How can an antibody grip a largely helical surface where oily, aromatic side chains lie among acidic ones? It must cover the former without stranding the latter away from water or polar partners. The target here is a DUF7660 domain-containing protein from Bacteroidota.

Target: MTRKEFIEFIKEFRNDLENNKSEWENQTLENFLEAMERYTEDIQGYYDNFDFKMNADEPSWENFMNILIGSSIYE

Starting antibody Fv: VH: QVQLVQSGAEVKKPGASVKVSCKASGYTFTLHNTNWVRQAPGQGLEWMGEIYNYFGDTYYDEKFQGRVTMTRDTSISTAYMELSRLRSDDTAVYYCARDGSGYGSYFAYWGQGTTVTVSS VL: DIQMTQSPSFLSASVGDRVTITCRASQSIYKFLAWYQQKPEKAPKRLIYKASKLASGVPSRFSGSGSGTEFTLTISSLQPEDFATYYCQQYYKYPLTFGQGTKLEIK

Folding the sequences together gives this model.
Amino acid sequence: MTRKEFIEFIKEFRNDLENNKSEWENQTLENFLEAMERYTEDIQGYYDNFDFKMNADEPSWENFMNILIGSSIYE
Amino acid sequence: QVQLVQSGAEVKKPGASVKVSCKASGYTFTLHNTNWVRQAPGQGLEWMGEIYNYFGDTYYDEKFQGRVTMTRDTSISTAYMELSRLRSDDTAVYYCARDGSGYGSYFAYWGQGTTVTVSS
Amino acid sequence: DIQMTQSPSFLSASVGDRVTITCRASQSIYKFLAWYQQKPEKAPKRLIYKASKLASGVPSRFSGSGSGTEFTLTISSLQPEDFATYYCQQYYKYPLTFGQGTKLEIK
Repeated sequence: MTRKEFIEFIKEFRNDLENNKSEWENQTLENFLEAMERYTEDIQGYYDNFDFKMNADEPSWENFMNILIGSSIYE
Repeated sequence: QVQLVQSGAEVKKPGASVKVSCKASGYTFTLHNTNWVRQAPGQGLEWMGEIYNYFGDTYYDEKFQGRVTMTRDTSISTAYMELSRLRSDDTAVYYCARDGSGYGSYFAYWGQGTTVTVSS
Repeated sequence: DIQMTQSPSFLSASVGDRVTITCRASQSIYKFLAWYQQKPEKAPKRLIYKASKLASGVPSRFSGSGSGTEFTLTISSLQPEDFATYYCQQYYKYPLTFGQGTKLEIK
């Protein structure tokens, strides 16, 4: 995943918040950041349980995208 | 409104293939996964696999490995499931379902189902 | 694979009754369990996710509880429209698996 592709994802993600807010568990900045912390801690377990070939300890645009998506709904 | 609209019923002979479509609307297609679940007459629900709509990565239940192919076309927000080498016990209603958002695939929304009948 | 076992497979009850359906996982799935309602010739409808969270638009007479390997779906006061088959589903890891279903009939 390139930086340009990540920018396109951010556009889609912003549009999703604007148009589908009711689908988001974490709608405030405070709740989103709190969820991001917990989800970033847990995300390697998700990768392992769902057969992703990804390492959460390796910084990448795809890891950041996955963390952001999870932060919108993680409880 | 979230909608998943599936292609119509199919009647097939053993050995043929079927391709079912699932057109999504009312949500950002690429930010969700599409799952396929089938139900034989009078039977329970059986998960077949999942496609990650963003990159197209697929994960299949082992019993369908080698016979099932899941794809998507992000330009028309449509997912596809193709099952090959059909047998009479593949007769079922096939559902597409959207996950609940992000990770953890409970099925928040379901298509109407597509009946596939395999008979000689 | 994580096997999901529901009990009972069949339940008959009267309007107004409290009913409980149980679901057992063959290994811990923490709270990654959903419940679905399916009426004849219809697609399933989600009721509960994360073991105990009520989906939007689901009547409050439905509730879920449990964690680890044991889970319950409770209908506190059964209504005529609750005649359906109920499924649990784990979403902790692949392959995703369902319970065999519980058919609830109204007397």

All structures and binding effects here are model predictions, not experimental findings. Binder residues are marked HC (heavy chain) or LC (light chain) and numbered sequentially along each; unmarked residues are the target's. Each variant is made from the baseline, the best design so far, and only improvements are carried forward.

Problem. A colleague expects poorer binding with serine in place of HC Thr28, tryptophan in place of HC Tyr54 and leucine in place of HC Tyr59. Do predictions agree?

Solution. Yes, predicted binding is far poorer. The original residues contact Asp16, Phe9, Met65, Asp51 and Phe52. The variant cannot be placed reliably, so the cause is unresolved.

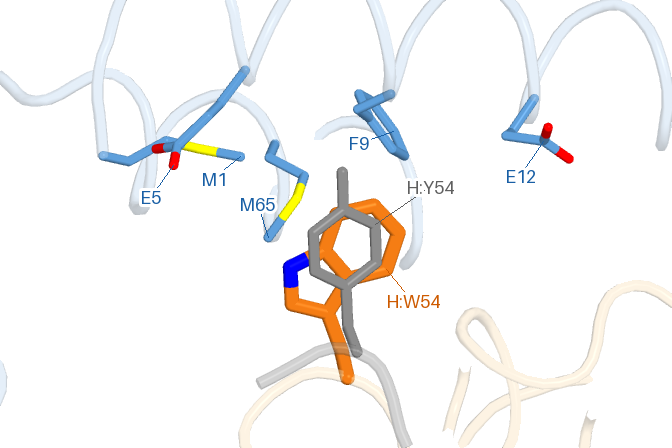
Tryptophan (orange) in place of HC Tyr54 (gray), with target Phe9 and Met65 (blue). Throughout, dashed lines are the polar contacts of just the one model drawn; the text counts only contacts that most of the models share.

Problem. Is predicted binding worse or better with histidine in place of HC Tyr54, isoleucine in place of HC Gly102 and asparagine in place of LC Lys50?

Solution. Worse. Isoleucine settles against Ile69, but histidine leaves Phe9 and Met65, and asparagine reduces a salt bridge with Glu75 to a hydrogen bond. The losses plausibly outweigh the gain.

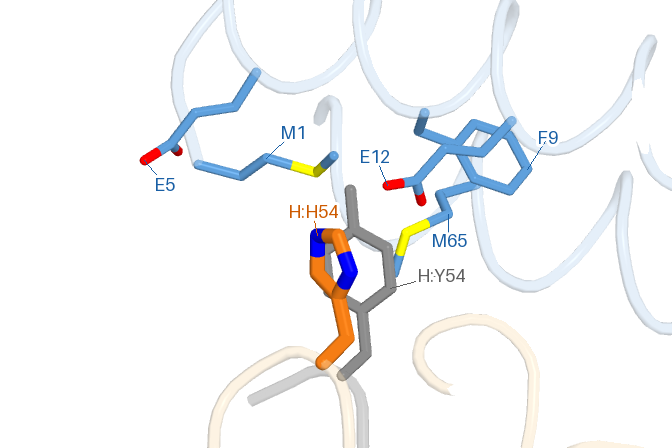
Histidine in place of HC Tyr54, with target Phe9, Glu12 and Met65.

Problem. Is less affinity retained with valine in place of HC Tyr54, tryptophan in place of LC Tyr91 and glutamine in place of LC Tyr92?

Solution. Yes, far less is predicted. The baseline's tyrosines meet Phe9, Met65, Asn49 and, marginally, Phe50. No dependable complex shows what their replacements do.

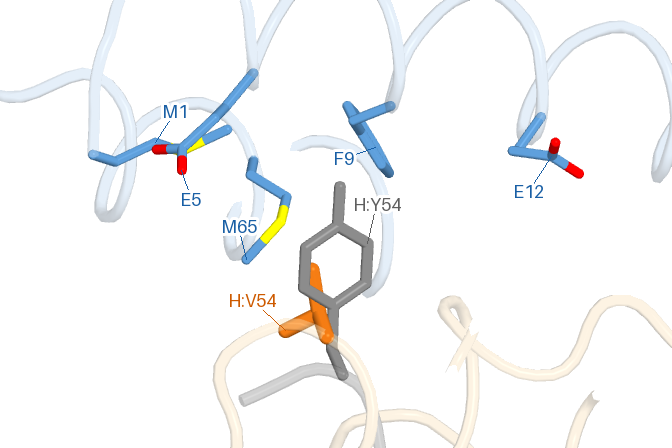
Valine in place of HC Tyr54, with target Phe9 and Met65.

Problem. How does predicted affinity change with asparagine in place of HC Thr28 and arginine in place of LC Tyr92?

Solution. It falls sharply. The threonine hydrogen-bonds to Asp16 and the tyrosine rests on Asn49. The new arrangement is uncertain, and either edit could be responsible.

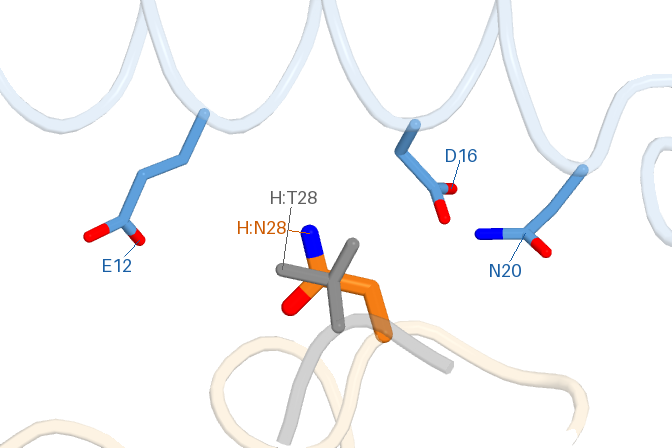
Asparagine in place of HC Thr28, with target Asp16 and Asn20.

Problem. What is the expected outcome of asparagine in place of HC Tyr52, serine in place of HC Arg98 and phenylalanine in place of LC Tyr49?

Solution. Diminished binding is expected. Arginine's salt bridge to Glu23 disappears, the binder shifts, and HC Thr28 leaves Asp16. That charge pair may help position the antibody.

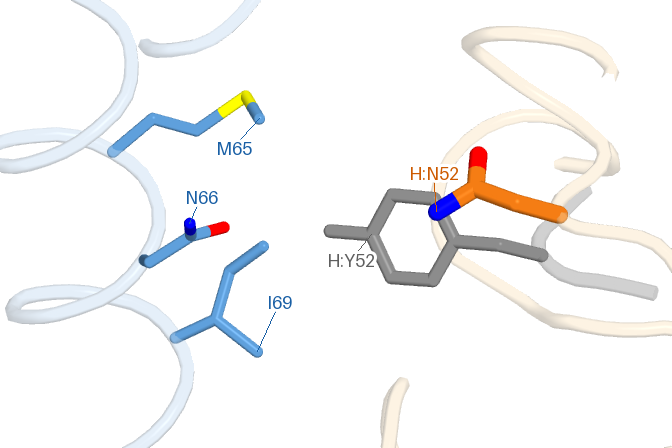
Asparagine in place of HC Tyr52, with target Met65 and Asn66.

Problem. Would tryptophan in place of HC Tyr52, histidine in place of HC Tyr103 and leucine in place of LC Lys93 be worth keeping?

Solution. No, predicted binding declines steeply. In the baseline, HC Tyr103 lies against Tyr46 and hydrogen-bonds to Asn66, while the lysine meets Asn49. The variant's contacts cannot be assigned confidently.

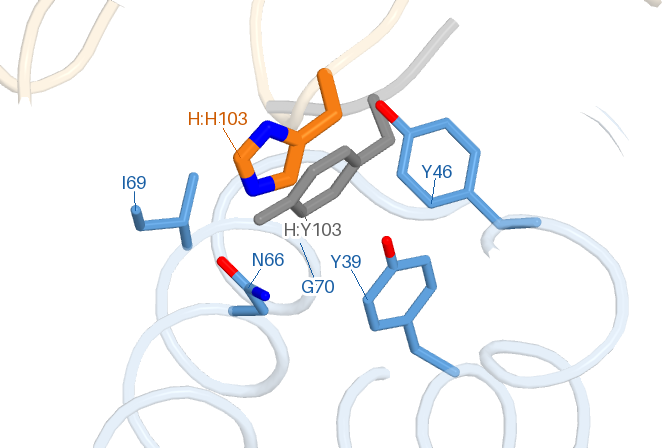
Histidine in place of HC Tyr103, with target Tyr46 and Asn66.

Problem. Is binding poorer, as a colleague suspects, with arginine in place of both HC Leu31 and HC Tyr103?

Solution. Yes, much poorer in the prediction, with no trustworthy placement. Leucine sits against Phe9 and Phe13, and tyrosine against Tyr46. Burying charge among these rings is probably costly.

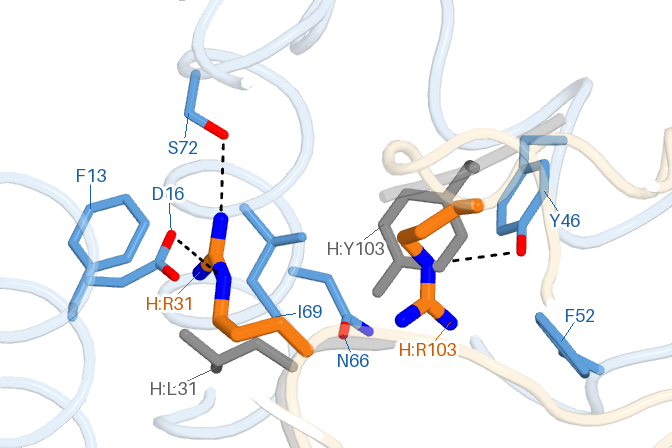
Arginine in place of HC Leu31 and HC Tyr103, with target Phe13 and Tyr46.

Problem. Is modelled binding worse or better with glutamine in place of LC Tyr92 and tryptophan in place of LC Tyr94?

Solution. Worse. Glutamine only grazes Asn49, where tyrosine rested. Tryptophan keeps the Phe50 contact but loses the backbone hydrogen bond to Asn49, perhaps because its bulk displaces the loop.

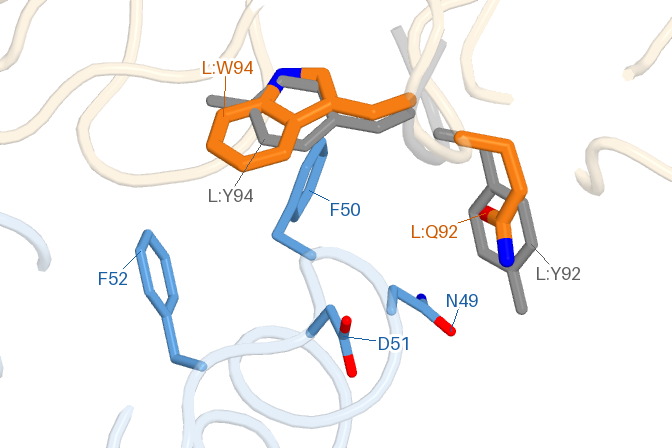
Glutamine in place of LC Tyr92 and tryptophan in place of LC Tyr94, with target Asn49 and Phe50.

Problem. Does a variant with phenylalanine in place of both HC Tyr103 and LC Tyr94 retain less affinity?

Solution. No, it is predicted to hold more, and becomes the baseline. HC Phe103 gives up the Asn66 hydrogen bond but adds Tyr39 and Phe52 as neighbours, while LC Phe94 preserves the Asn49 and Phe50 contacts. Rings without hydroxyls may suit this aromatic patch, though neither edit is tested alone.

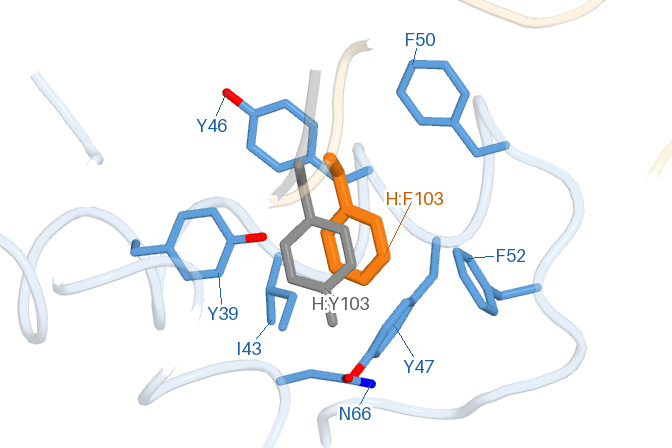
Phenylalanine in place of HC Tyr103, with target Tyr39, Tyr46 and Phe52.

Problem. What happens to predicted affinity with phenylalanine in place of HC Leu31, alanine in place of HC Gly100 and asparagine in place of HC Ser105?

Solution. It rises greatly, and all three edits join the baseline. Phenylalanine keeps leucine's contacts with Phe9, Phe13, Asp16 and Ile69 and adds Glu12, plausibly filling the space better. Alanine newly brushes Ile73, and asparagine Phe50. Elsewhere, hydrogen bonds form from HC Gly102 to Tyr39 and LC Tyr49 to Glu75, while LC Lys50 loses its salt bridge. Credit belongs to the combination.

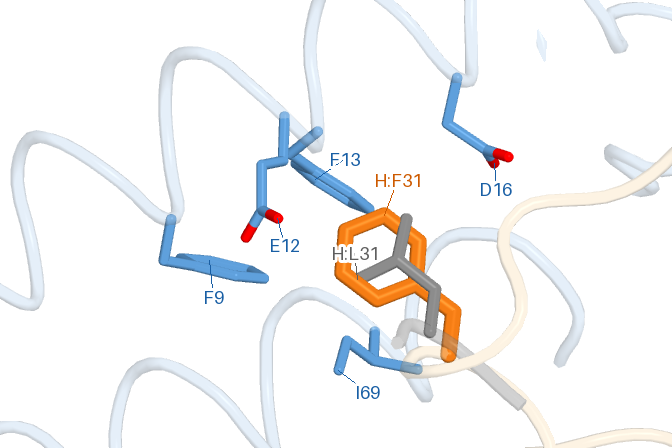
Phenylalanine in place of HC Leu31, with target Phe9, Phe13 and Ile69.

Problem. What outcome is expected from phenylalanine in place of HC Tyr52 and tyrosine in place of HC Phe103?

Solution. Greatly diminished binding is expected. In this baseline HC Tyr52 touches target Phe52 and hydrogen-bonds to Asn66; phenylalanine does neither. HC Tyr103 keeps the same aromatic neighbours, though its hydroxyl may be costly to bury.

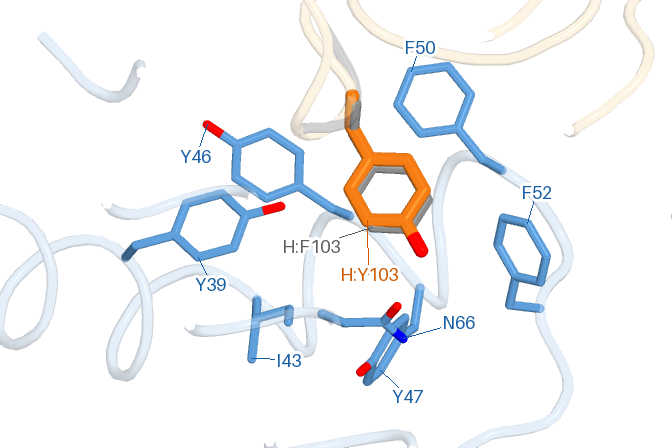
Tyrosine in place of HC Phe103, with target Tyr46, Tyr47 and Phe50.

Problem. Would tryptophan in place of both HC Phe31 and HC Tyr52 be worth adopting?

Solution. No, modelled binding drops severely, and no reliable complex emerges. The larger rings may not fit where the originals meet Phe9, Phe13 and Asn66.

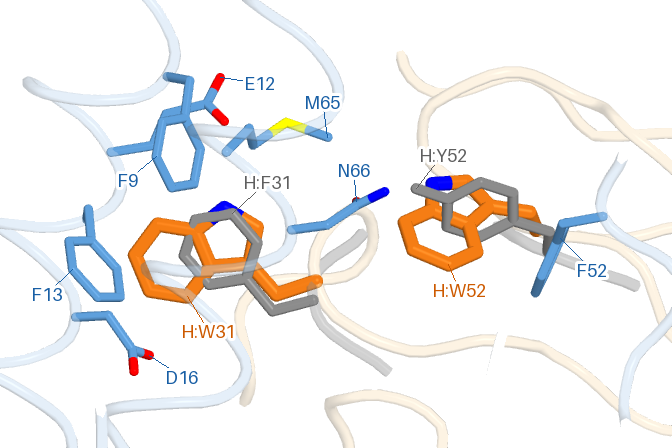
Tryptophan in place of HC Phe31 and HC Tyr52, with target Phe13 and Asn66.

Problem. A colleague thinks histidine in place of HC Tyr27 and leucine in place of LC Tyr91 weaken binding. Do they?

Solution. Yes, greatly, according to the prediction. Old and new residues alike only skim Asn20 and Phe50, which explains little. The effect may be indirect, since HC Phe103 loses Tyr47 and Phe50, and HC Gly102 its bond to Tyr39.

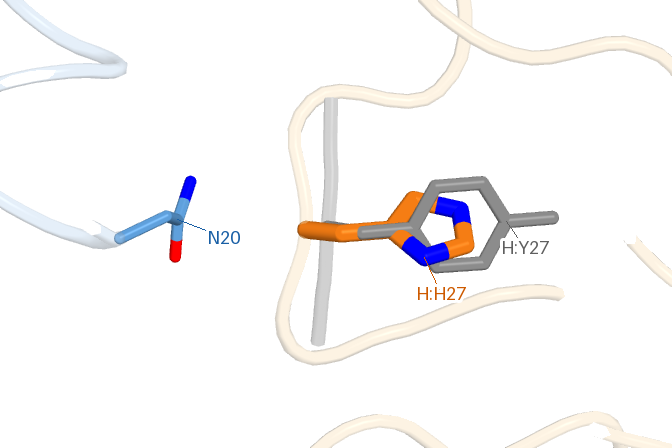
Histidine in place of HC Tyr27, with target Asn20.

Problem. Is predicted binding worse or better with leucine in place of HC Tyr54, serine in place of HC Phe55 and histidine in place of LC Tyr49?

Solution. Neither; it is about the same, so the baseline stands. Leucine still covers Met65, and histidine still hydrogen-bonds to Glu75. Serine drops phenylalanine's contacts with Glu62 and Met65, which seem dispensable or compensated.

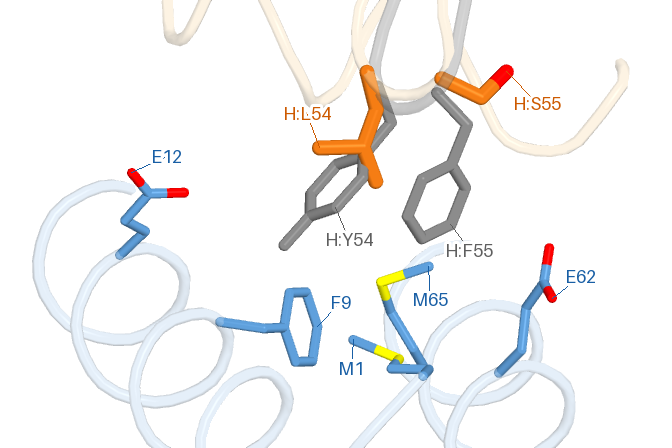
Leucine in place of HC Tyr54 and serine in place of HC Phe55, with target Glu62 and Met65.

Problem. Is less affinity retained with leucine in place of HC Phe31 and tyrosine in place of HC Phe103?

Solution. Yes, computed affinity is far lower with these reversions. Leucine loses Glu12, and tyrosine exchanges Tyr47, Phe50 and Phe52 for Tyr74. At least one of the binder's two replaced phenylalanines appears important.

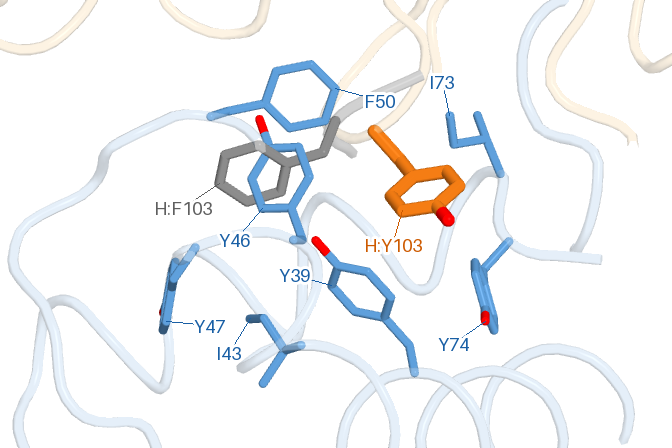
Tyrosine in place of HC Phe103, with target Tyr46 and Tyr74.

Problem. How does predicted affinity respond to arginine in place of HC Thr30, glutamate in place of HC Phe103 and methionine in place of LC Phe94?

Solution. It falls steeply. Arginine gains a salt bridge to Glu12, and methionine preserves the Asn49 and Phe50 contacts. Glutamate, however, leaves the aromatic cluster and lies near Glu75, so lost packing and like-charge repulsion probably dominate.

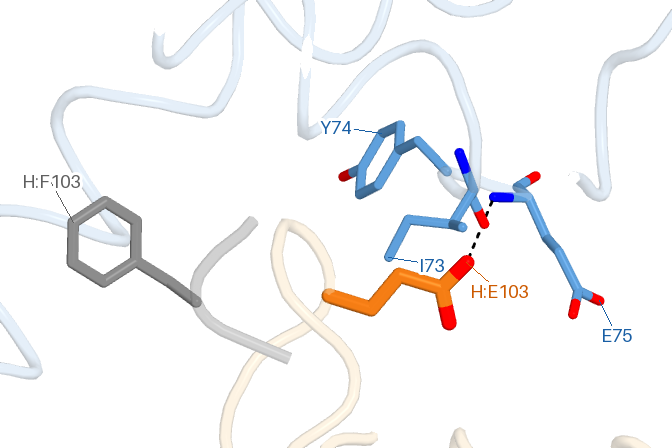
Glutamate in place of HC Phe103, the old binder overlaid on the new pose, with target Tyr74 and Glu75.

Problem. What is expected of tyrosine in place of HC Phe31 and asparagine in place of LC Tyr49?

Solution. Much weaker binding is expected. Tyrosine keeps phenylalanine's neighbours and adds hydrogen bonds to the Glu12 and Phe13 backbone, but the shorter asparagine loses Glu75. That loss, or the cost of removing the new hydroxyl from water, could be responsible.

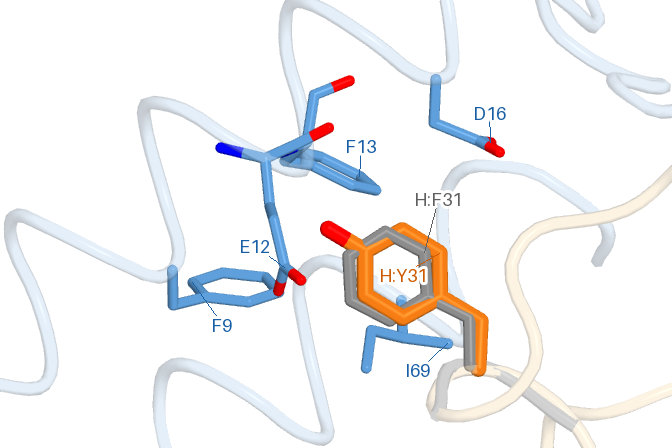
Tyrosine in place of HC Phe31, with target Glu12 and Phe13.

Problem. Would tyrosine in place of both HC Phe103 and HC Asn105 be worth keeping?

Solution. No, predicted binding declines. HC Tyr103 retains the aromatic neighbours, and HC Tyr105 meets Phe50 more fully than asparagine does. These contacts do not explain the decline, though hydroxyl burial might.

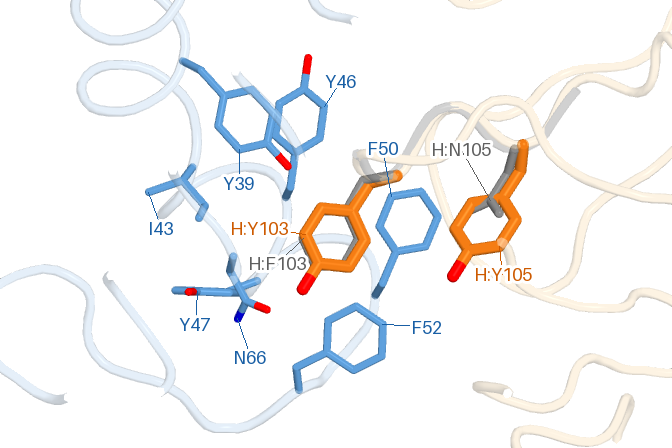
Tyrosine in place of HC Phe103 and HC Asn105, with target Tyr46 and Phe50.

The best design carries HC Phe31, HC Ala100, HC Phe103, HC Asn105 and LC Phe94. It is predicted to bind far better than the start, through a confidently modelled interface.

Final design: VH: QVQLVQSGAEVKKPGASVKVSCKASGYTFTFHNTNWVRQAPGQGLEWMGEIYNYFGDTYYDEKFQGRVTMTRDTSISTAYMELSRLRSDDTAVYYCARDASGFGNYFAYWGQGTTVTVSS VL: DIQMTQSPSFLSASVGDRVTITCRASQSIYKFLAWYQQKPEKAPKRLIYKASKLASGVPSRFSGSGSGTEFTLTISSLQPEDFATYYCQQYYKFPLTFGQGTKLEIK

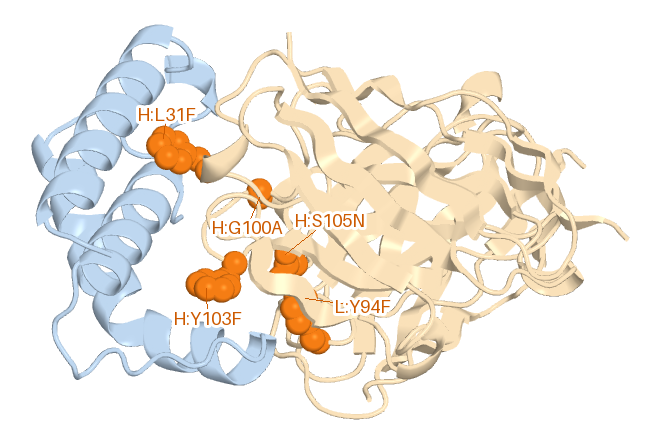
The final complex, with the target pale blue, the binder pale orange and the changed side chains as orange spheres.

The predictions favor phenylalanine on two hydrophobic patches: HC Phe31 against Phe9, Phe13 and Ile69, and HC Phe103 among Tyr46, Tyr47, Phe50 and Phe52. LC Phe94 also covers Phe50 while its backbone bonds to Asn49. Around these rings they favor polar partners: hydrogen bonds from HC Thr28 to Asp16, HC Tyr52 to Asn66, the HC Gly102 backbone to Tyr39 and LC Tyr49 to Glu75, with salt bridges from HC Arg98 to Glu23 and LC Lys53 to Glu75.

Although the edits come in groups, the predictions argue against charge or added hydroxyls at HC positions 31 and 103, tryptophan at the positions tried, and assuming that residues with little target contact are free to change.